Side-chain edits at a modelled antibody interface with monooxygenase ycnE

An aspartate projecting from a helix, and met by both antibody chains, was the most distinctive residue of the site studied on monooxygenase ycnE from Enterobacterales. The site also took in nonpolar helical residues and a neighbouring strand. All structures, and all judgements of whether an edit helped or harmed binding, were computed rather than measured.

Target sequence: MSEVRIVATLIAKPEHKAAIHSAVERVVEPSRQEMGNIQYDLHEEIGHKGTYVFFEVWASQEAVDRHNNTVHFQNFVKEVEGKLETLDIKVLHQIA

Starting antibody Fv: VH: EVQLVESGGGLVKPGGSLRLSCAASGFTFSDHYMHWVRQAPGKGLEWVSSINPSETYKYYADSVKGRFTISRDNSGNSLFLQMNSLRVEDTAVYYCARSGSDEDVGYYEFLFENWGQGTLVTVSS VL: QSVLTQTPSASGTPGQRVTISCSGSRSYFRTNGLYWFQQFPGAAPQLLIYRDDERLSGVPARFSGSKSDTSASLAISGLRSEDEAHYYCAAGRGWLRKYVFGGGTKVTVL

This is the structural model for those sequences.
């Protein structure tokens, strides 16, 4: 099974920046503890407070499916619902 | 060549049950997400349920959650849908569908790439 | 599903360009990409376009997809009688593995 690479960009609504910041920080460590997580790194875009980017590497699609069904991730999804201007998820394979 | 053949449709009274089957051939069945999509007569398409390759995760539309159960037999190349507590609004042609992948990409980017011919379920008193 | 809204019908004469629209929330249009399906009467649907504008192998170049933040289009240039069918857009909700179809657009060739 090939590794699955994900870049997820979240742009918080202005009135929800603090809530989104707390939510994205909170989801990191539980996700790193999952079997099959290889990388789970949170970034905030320089010059654009409230824009967050996750770099994720998972051992397999099954690992991603497991992640999506964890309590900590389901809670994260509920916490951010309705509070984002943008959610952009890119699933990638490495070519170089 | 990918082939999907549904069976098990028929006439059933409200409150009844049916079990649909989908026989798959022409691909490594155990490597693919499988789906049920339905279409009521004269209406559009409605996603019903999906199942991952290892059968560890099952997904349902809200309209069927708690009443329908998706399953698969990877050794027998078969997909199933157990439909309980059937309602008149469940009347539809039920399609089995496969999501495919690019050979170079391990991700299933071709959502509902292959479809069967469908099997009709009629729920009527 | 009312989450993705399609115009109910479109028509054109042979050789014309017909555009089919699909609208929905930004959350559907920025995750997992948008898909287009063609369905002939009495037949199962067929995938035409994936990831907004990528044609499946074997789909003629006269079919093209495009997308903005809340709206997507399927254009059929050089319309032919064989293009008379229903067309559906579809999208997924990224993390939830749940899928929605638009209501469909009947294309009539006059």

Binder residues are marked HC (heavy chain) or LC (light chain) and numbered sequentially along each chain; unmarked residues are the target's. Initially, the aspartate, Asp65, formed a hydrogen bond with HC Tyr33 and a salt bridge with LC Arg97. CDR-H2 lay along the same helix, while CDR-L1 met the strand. Each design was made from, and compared with, the best so far, termed the parent sequence.

The first design, HC S54R/HC Y57H/LC W95T, was predicted to be strongly unfavorable for binding. In the parent sequence, HC Ser54 hydrogen-bonded to Glu62, HC Tyr57 rested against Asp65, Arg66 and Asn69, and LC Trp95 lay among Phe73, Phe76, Val77, Leu87 and Ile89. The variant could not be placed reliably. Threonine probably covered too little of that hydrophobic patch, although the edits were not separated.

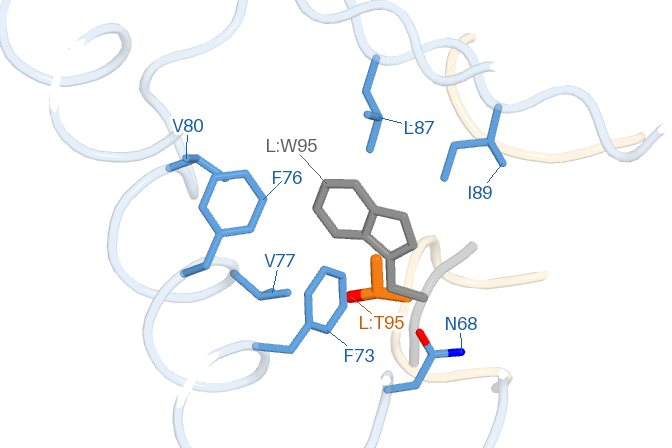
LC W95T overlaid on the parent pose near Phe73, Phe76 and Val77, with the old side chain gray, the new one orange and target residues blue. Each close-up shows one of several predicted models, with close polar atoms joined by dashes; the discussion ignores those that don't recur across predictions.

Adding LC G33K was expected to tighten binding. The glycine, in CDR-L1, had made no consistent contact, whereas lysine reached Asp88 and formed a salt bridge. The pose shifted, bringing new hydrogen bonds from HC Asn52 to Asp65, LC Ser27 to the Leu84 backbone and LC Arg30 to Thr86. The benefit plausibly came from both the charge pair and this repositioning. The edit was carried forward.

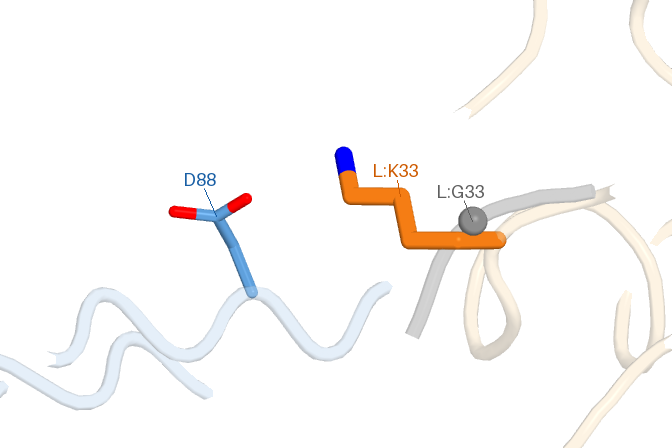
LC G33K beside Asp88, with the old binder overlaid on the new pose.

The HC Y57H/LC R26N/LC W95Y variant was predicted to bind far less tightly than the parent sequence. It removed a salt bridge between LC Arg26 and Glu85 and shrank the aromatic rings facing the Asp65 helix and the hydrophobic patch. No dependable pose emerged, so the loss could not be traced to any one edit.

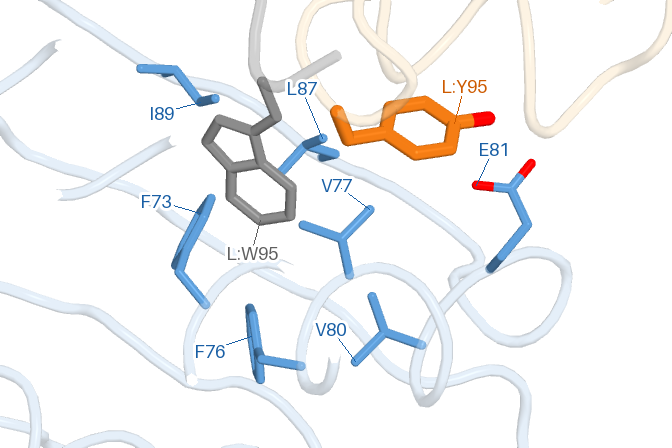
LC W95Y overlaid on the parent pose, with Phe73, Phe76, Leu87 and Ile89.

With LC T31L/G94A/W95L, the modelled complex was much less stable. LC Thr31 had lain against Thr86 and Leu87, while LC Gly94 had no persistent contact; the variant's placement was again uncertain. Leucine retained the hydrophobic character of LC Trp95 without its broad ring, suggesting that size and shape mattered, though the accompanying edits may have contributed.

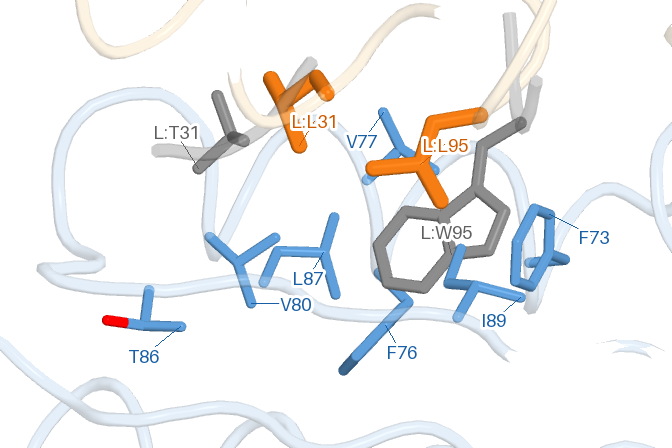
LC W95L/T31L with Phe73, Phe76, Thr86 and Leu87.

In the HC N52T/HC Y107P/LC G92F design, predicted recognition of the target was far better. HC Thr52 pressed against Asp65 where asparagine had hydrogen-bonded. In CDR-H3, HC Pro107 met Val64, replacing a tyrosine that lacked steady contact in the parent sequence. Neither residue at LC position 92 consistently touched the target. Elsewhere, HC Tyr108 gained packing with Ile6 and Val64, and LC Arg97 with Asn68. Proline restricts the backbone and may have positioned the adjacent tyrosine, but its contribution was not isolated. All three edits were retained.

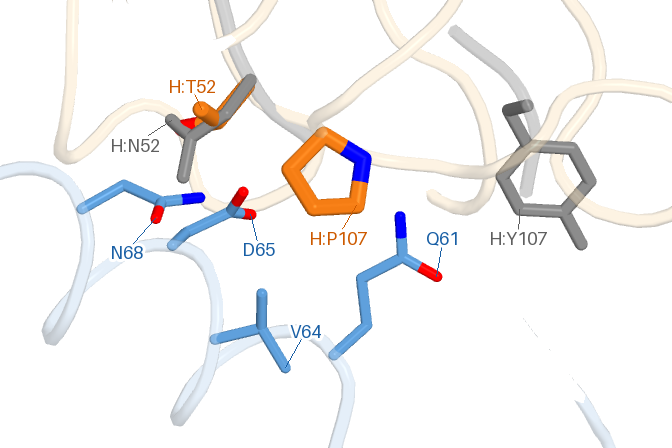
HC Y107P/N52T with Gln61, Val64, Asp65 and Asn68, the old binder overlaid on the new pose.

The computed effect of HC Y33E/Y57I/P107L was strongly unfavorable. HC Tyr33, in CDR-H1, had hydrogen-bonded to Gln61 and Asp65, while HC Tyr57 and HC Pro107 covered the same helix. Glutamate near Asp65 could have been repulsive, but without a trustworthy pose this remained conjecture.

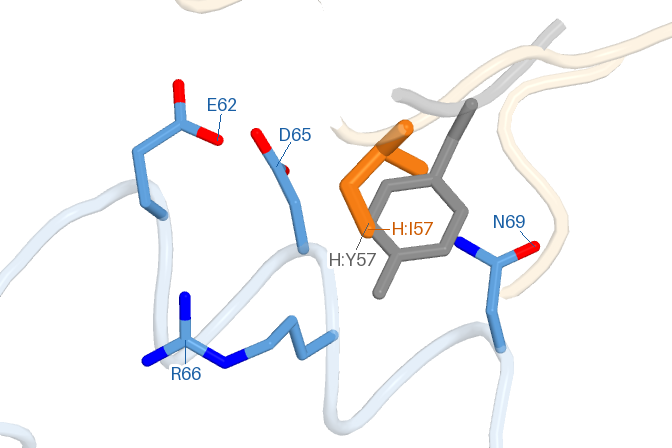
HC Y57I with Glu62, Asp65, Arg66 and Asn69.

Introducing HC Y59L/Y108F was expected to weaken binding greatly. HC Leu59 lost the tyrosine's hydrogen bond to Asn69. HC Phe108 kept most of the ring's packing, but neither the Val64 contact nor the hydrogen bond to Asn68. Other losses included the LC Lys33 salt bridge. Both edits removed a hydroxyl, suggesting that one or both bonds to the target's asparagines helped seat the binder.

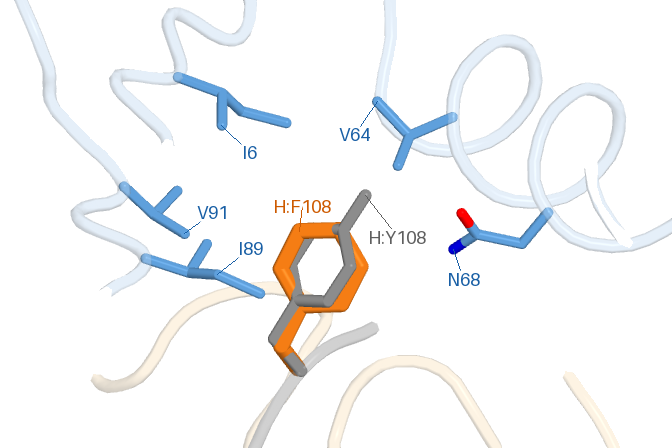
HC Y108F with Ile6, Val64, Asn68, Ile89 and Val91.

The HC G106T/LC T31V design was modelled as binding less tightly than the parent sequence. HC position 106 merely exchanged a glancing contact with Gln61 for one with Val91. LC Val31 kept the packing against Thr86 and Leu87 and added Leu84, but the main-chain hydrogen bond between LC Arg30 and Leu87 disappeared. The extra nonpolar contact apparently did not compensate for poorer pairing with the strand.

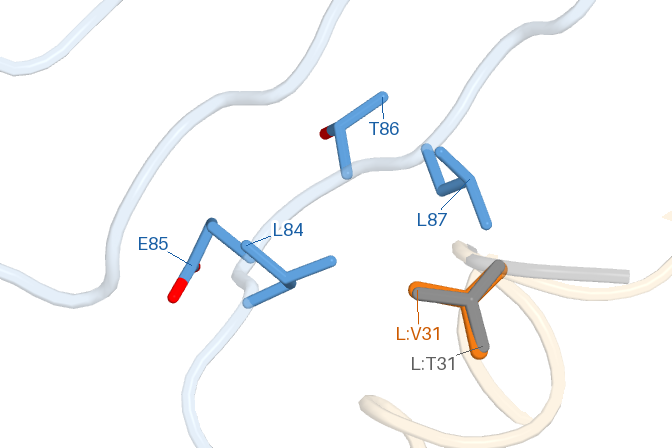
LC T31V with Leu84, Glu85, Thr86 and Leu87.

Once the binder acquired HC V105A/LC R30I, the predicted complex was less stable. Shortening HC Val105 removed its contact with Val91. LC Arg30 had hydrogen-bonded to Thr86 and the backbones of Glu85 and Leu87, whereas isoleucine only leaned on Glu85. HC Pro107 picked up Val91, so the lost polar bonds seemed the likelier cause.

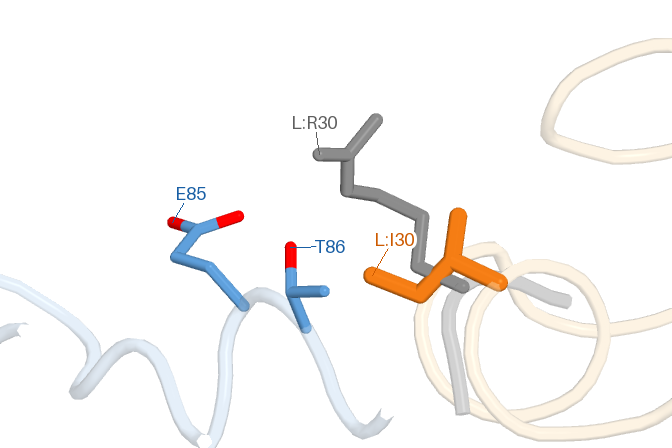
LC R30I with Glu85 and Thr86.

In the HC S54T/Y57L design, computed recognition was much poorer. HC Thr54 grazed Glu62 as serine had, and HC Leu57 met the same helical residues as tyrosine, so the local contacts did not explain the result. More distant losses, including LC Trp95 against Val80 and the LC Arg30 bond to Glu85, hinted at altered seating.

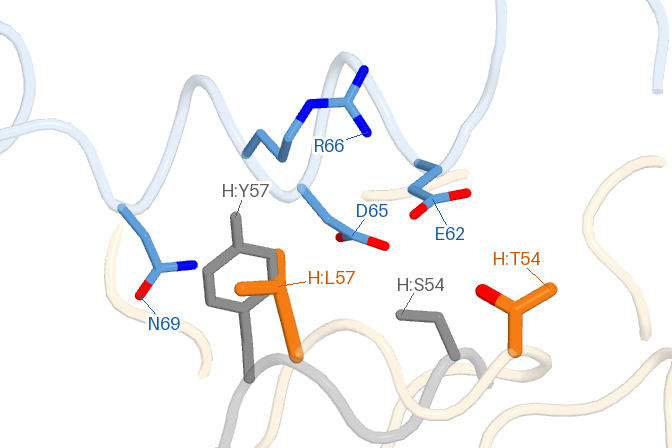
HC Y57L/S54T with Glu62, Asp65, Arg66 and Asn69.

HC S54N/HC Y59H/LC R30Y was predicted to be highly unfavorable. HC Asn54 remained marginal at Glu62, and the shorter HC His59 only brushed Asn69. LC Tyr30 lay across Leu84, Thr86 and Leu87 without the arginine's hydrogen bonds, and the salt bridge to Asp88 was also lost. Packing again appeared a poor substitute for polar bonds along the strand.

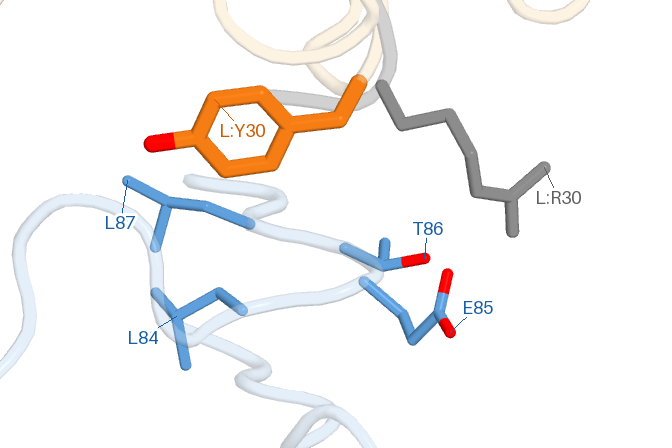
LC R30Y with Leu84, Glu85, Thr86 and Leu87.

Adding HC Y59H/LC R30S/LC T31Y was expected to make binding much weaker. Histidine again failed to bond with Asn69, and LC Ser30 kept only the bond to the Glu85 backbone. LC Tyr31 left Thr86 and Leu87 to hydrogen-bond with the backbones of Val80 and Gly82. These new bonds seemingly could not offset what was lost on the strand and helix.

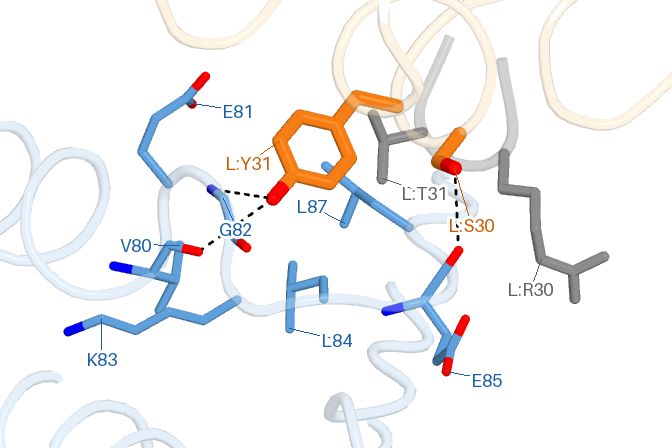
LC T31Y/R30S with Val80, Glu81, Gly82, Leu84 and Glu85.

The LC G94A/R97Q variant was predicted to bind more tightly than the parent sequence. In CDR-L3, LC Ala94 made a faint new contact with Ile89, while LC Gln97 gave up the salt bridge to Asp65 and only skimmed Asn68. LC Trp95 also lost Val80. The contacts did not account for the gain, although alanine may have stiffened the loop. Both edits were carried forward.

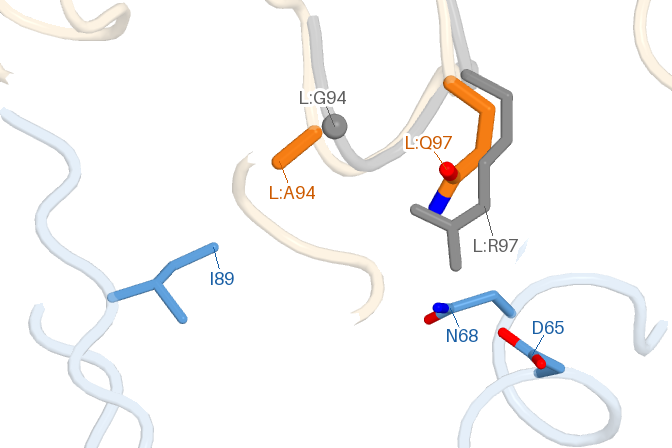
LC R97Q/G94A with Asp65, Asn68 and Ile89.

With HC Y108D/LC L96R, the complex was computed to be less stable. HC Tyr108 had packed among Ile6, Val64, Ile89 and Val91 and hydrogen-bonded to Asn68; aspartate, short and charged, held no steady contact there. LC Arg96 preserved leucine's contact with Val77 and added a salt bridge to Glu81, but losing the ring probably outweighed this.

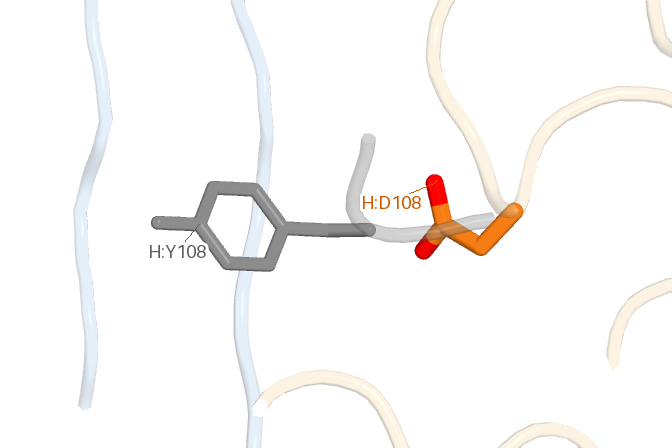
HC Y108D, with the old binder overlaid on the new pose and no target residue near enough to draw.

In the LC T31L design, predicted recognition was poorer. Leucine still touched Thr86 and Leu87, but the hydrogen bonds from LC Ser27 to Leu84 and LC Arg30 to Leu87 were lost, as was HC Tyr108 packing with Val64. Since the Leu87 bond also vanished in the valine and tyrosine variants, threonine's combination of small size and polarity may have helped hold CDR-L1 against the strand.

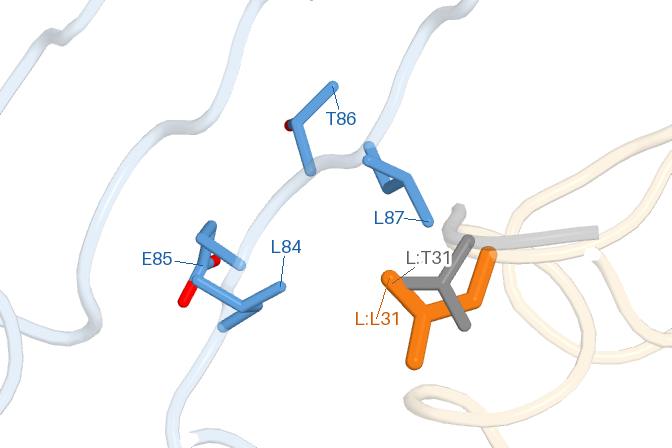
LC T31L with Leu84, Glu85, Thr86 and Leu87.

The best design overall combined HC N52T/Y107P with LC G33K/G92F/G94A/R97Q. Its interface was modelled with confidence, and its predicted binding was far better than that of the starting antibody.

Final sequence: VH: EVQLVESGGGLVKPGGSLRLSCAASGFTFSDHYMHWVRQAPGKGLEWVSSITPSETYKYYADSVKGRFTISRDNSGNSLFLQMNSLRVEDTAVYYCARSGSDEDVGPYEFLFENWGQGTLVTVSS VL: QSVLTQTPSASGTPGQRVTISCSGSRSYFRTNKLYWFQQFPGAAPQLLIYRDDERLSGVPARFSGSKSDTSASLAISGLRSEDEAHYYCAAFRAWLQKYVFGGGTKVTVL

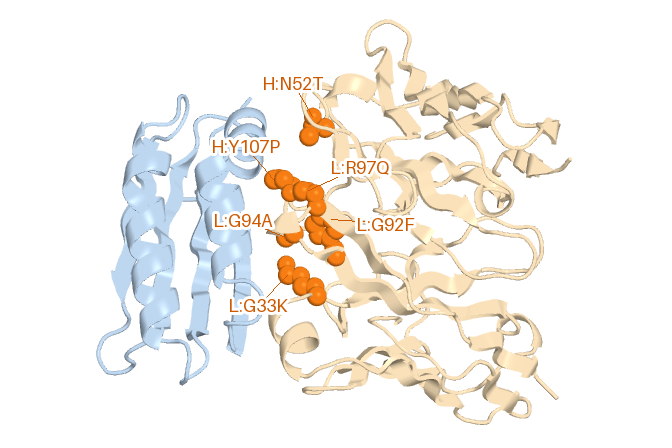
The whole final complex, with the target pale blue, the binder pale orange and side chains differing from the start as orange spheres.

The predictions favored aromatic side chains over this target's helices and nonpolar surfaces: tryptophan at LC 95 on the patch around Phe73 and Phe76, tyrosines at HC 33, 57 and 59 along the Asp65 helix, and proline at HC 107 beside a tyrosine at HC 108 that both packed and bonded to Asn68. Along the strand they favored polar residues, namely LC Ser27, LC Arg30 and LC Thr31, with LC Arg26 and LC Arg93 facing Glu85 and Glu81. Lysine at LC 33 helped on its own, although its Asp88 bridge was not among the final contacts, and a salt bridge to Asp65 was dispensable. Designs fared worse in prediction when they shrank the interface aromatics, removed their hydroxyls or traded CDR-L1 hydrogen bonds for hydrophobic bulk, though most of this evidence came from combined edits.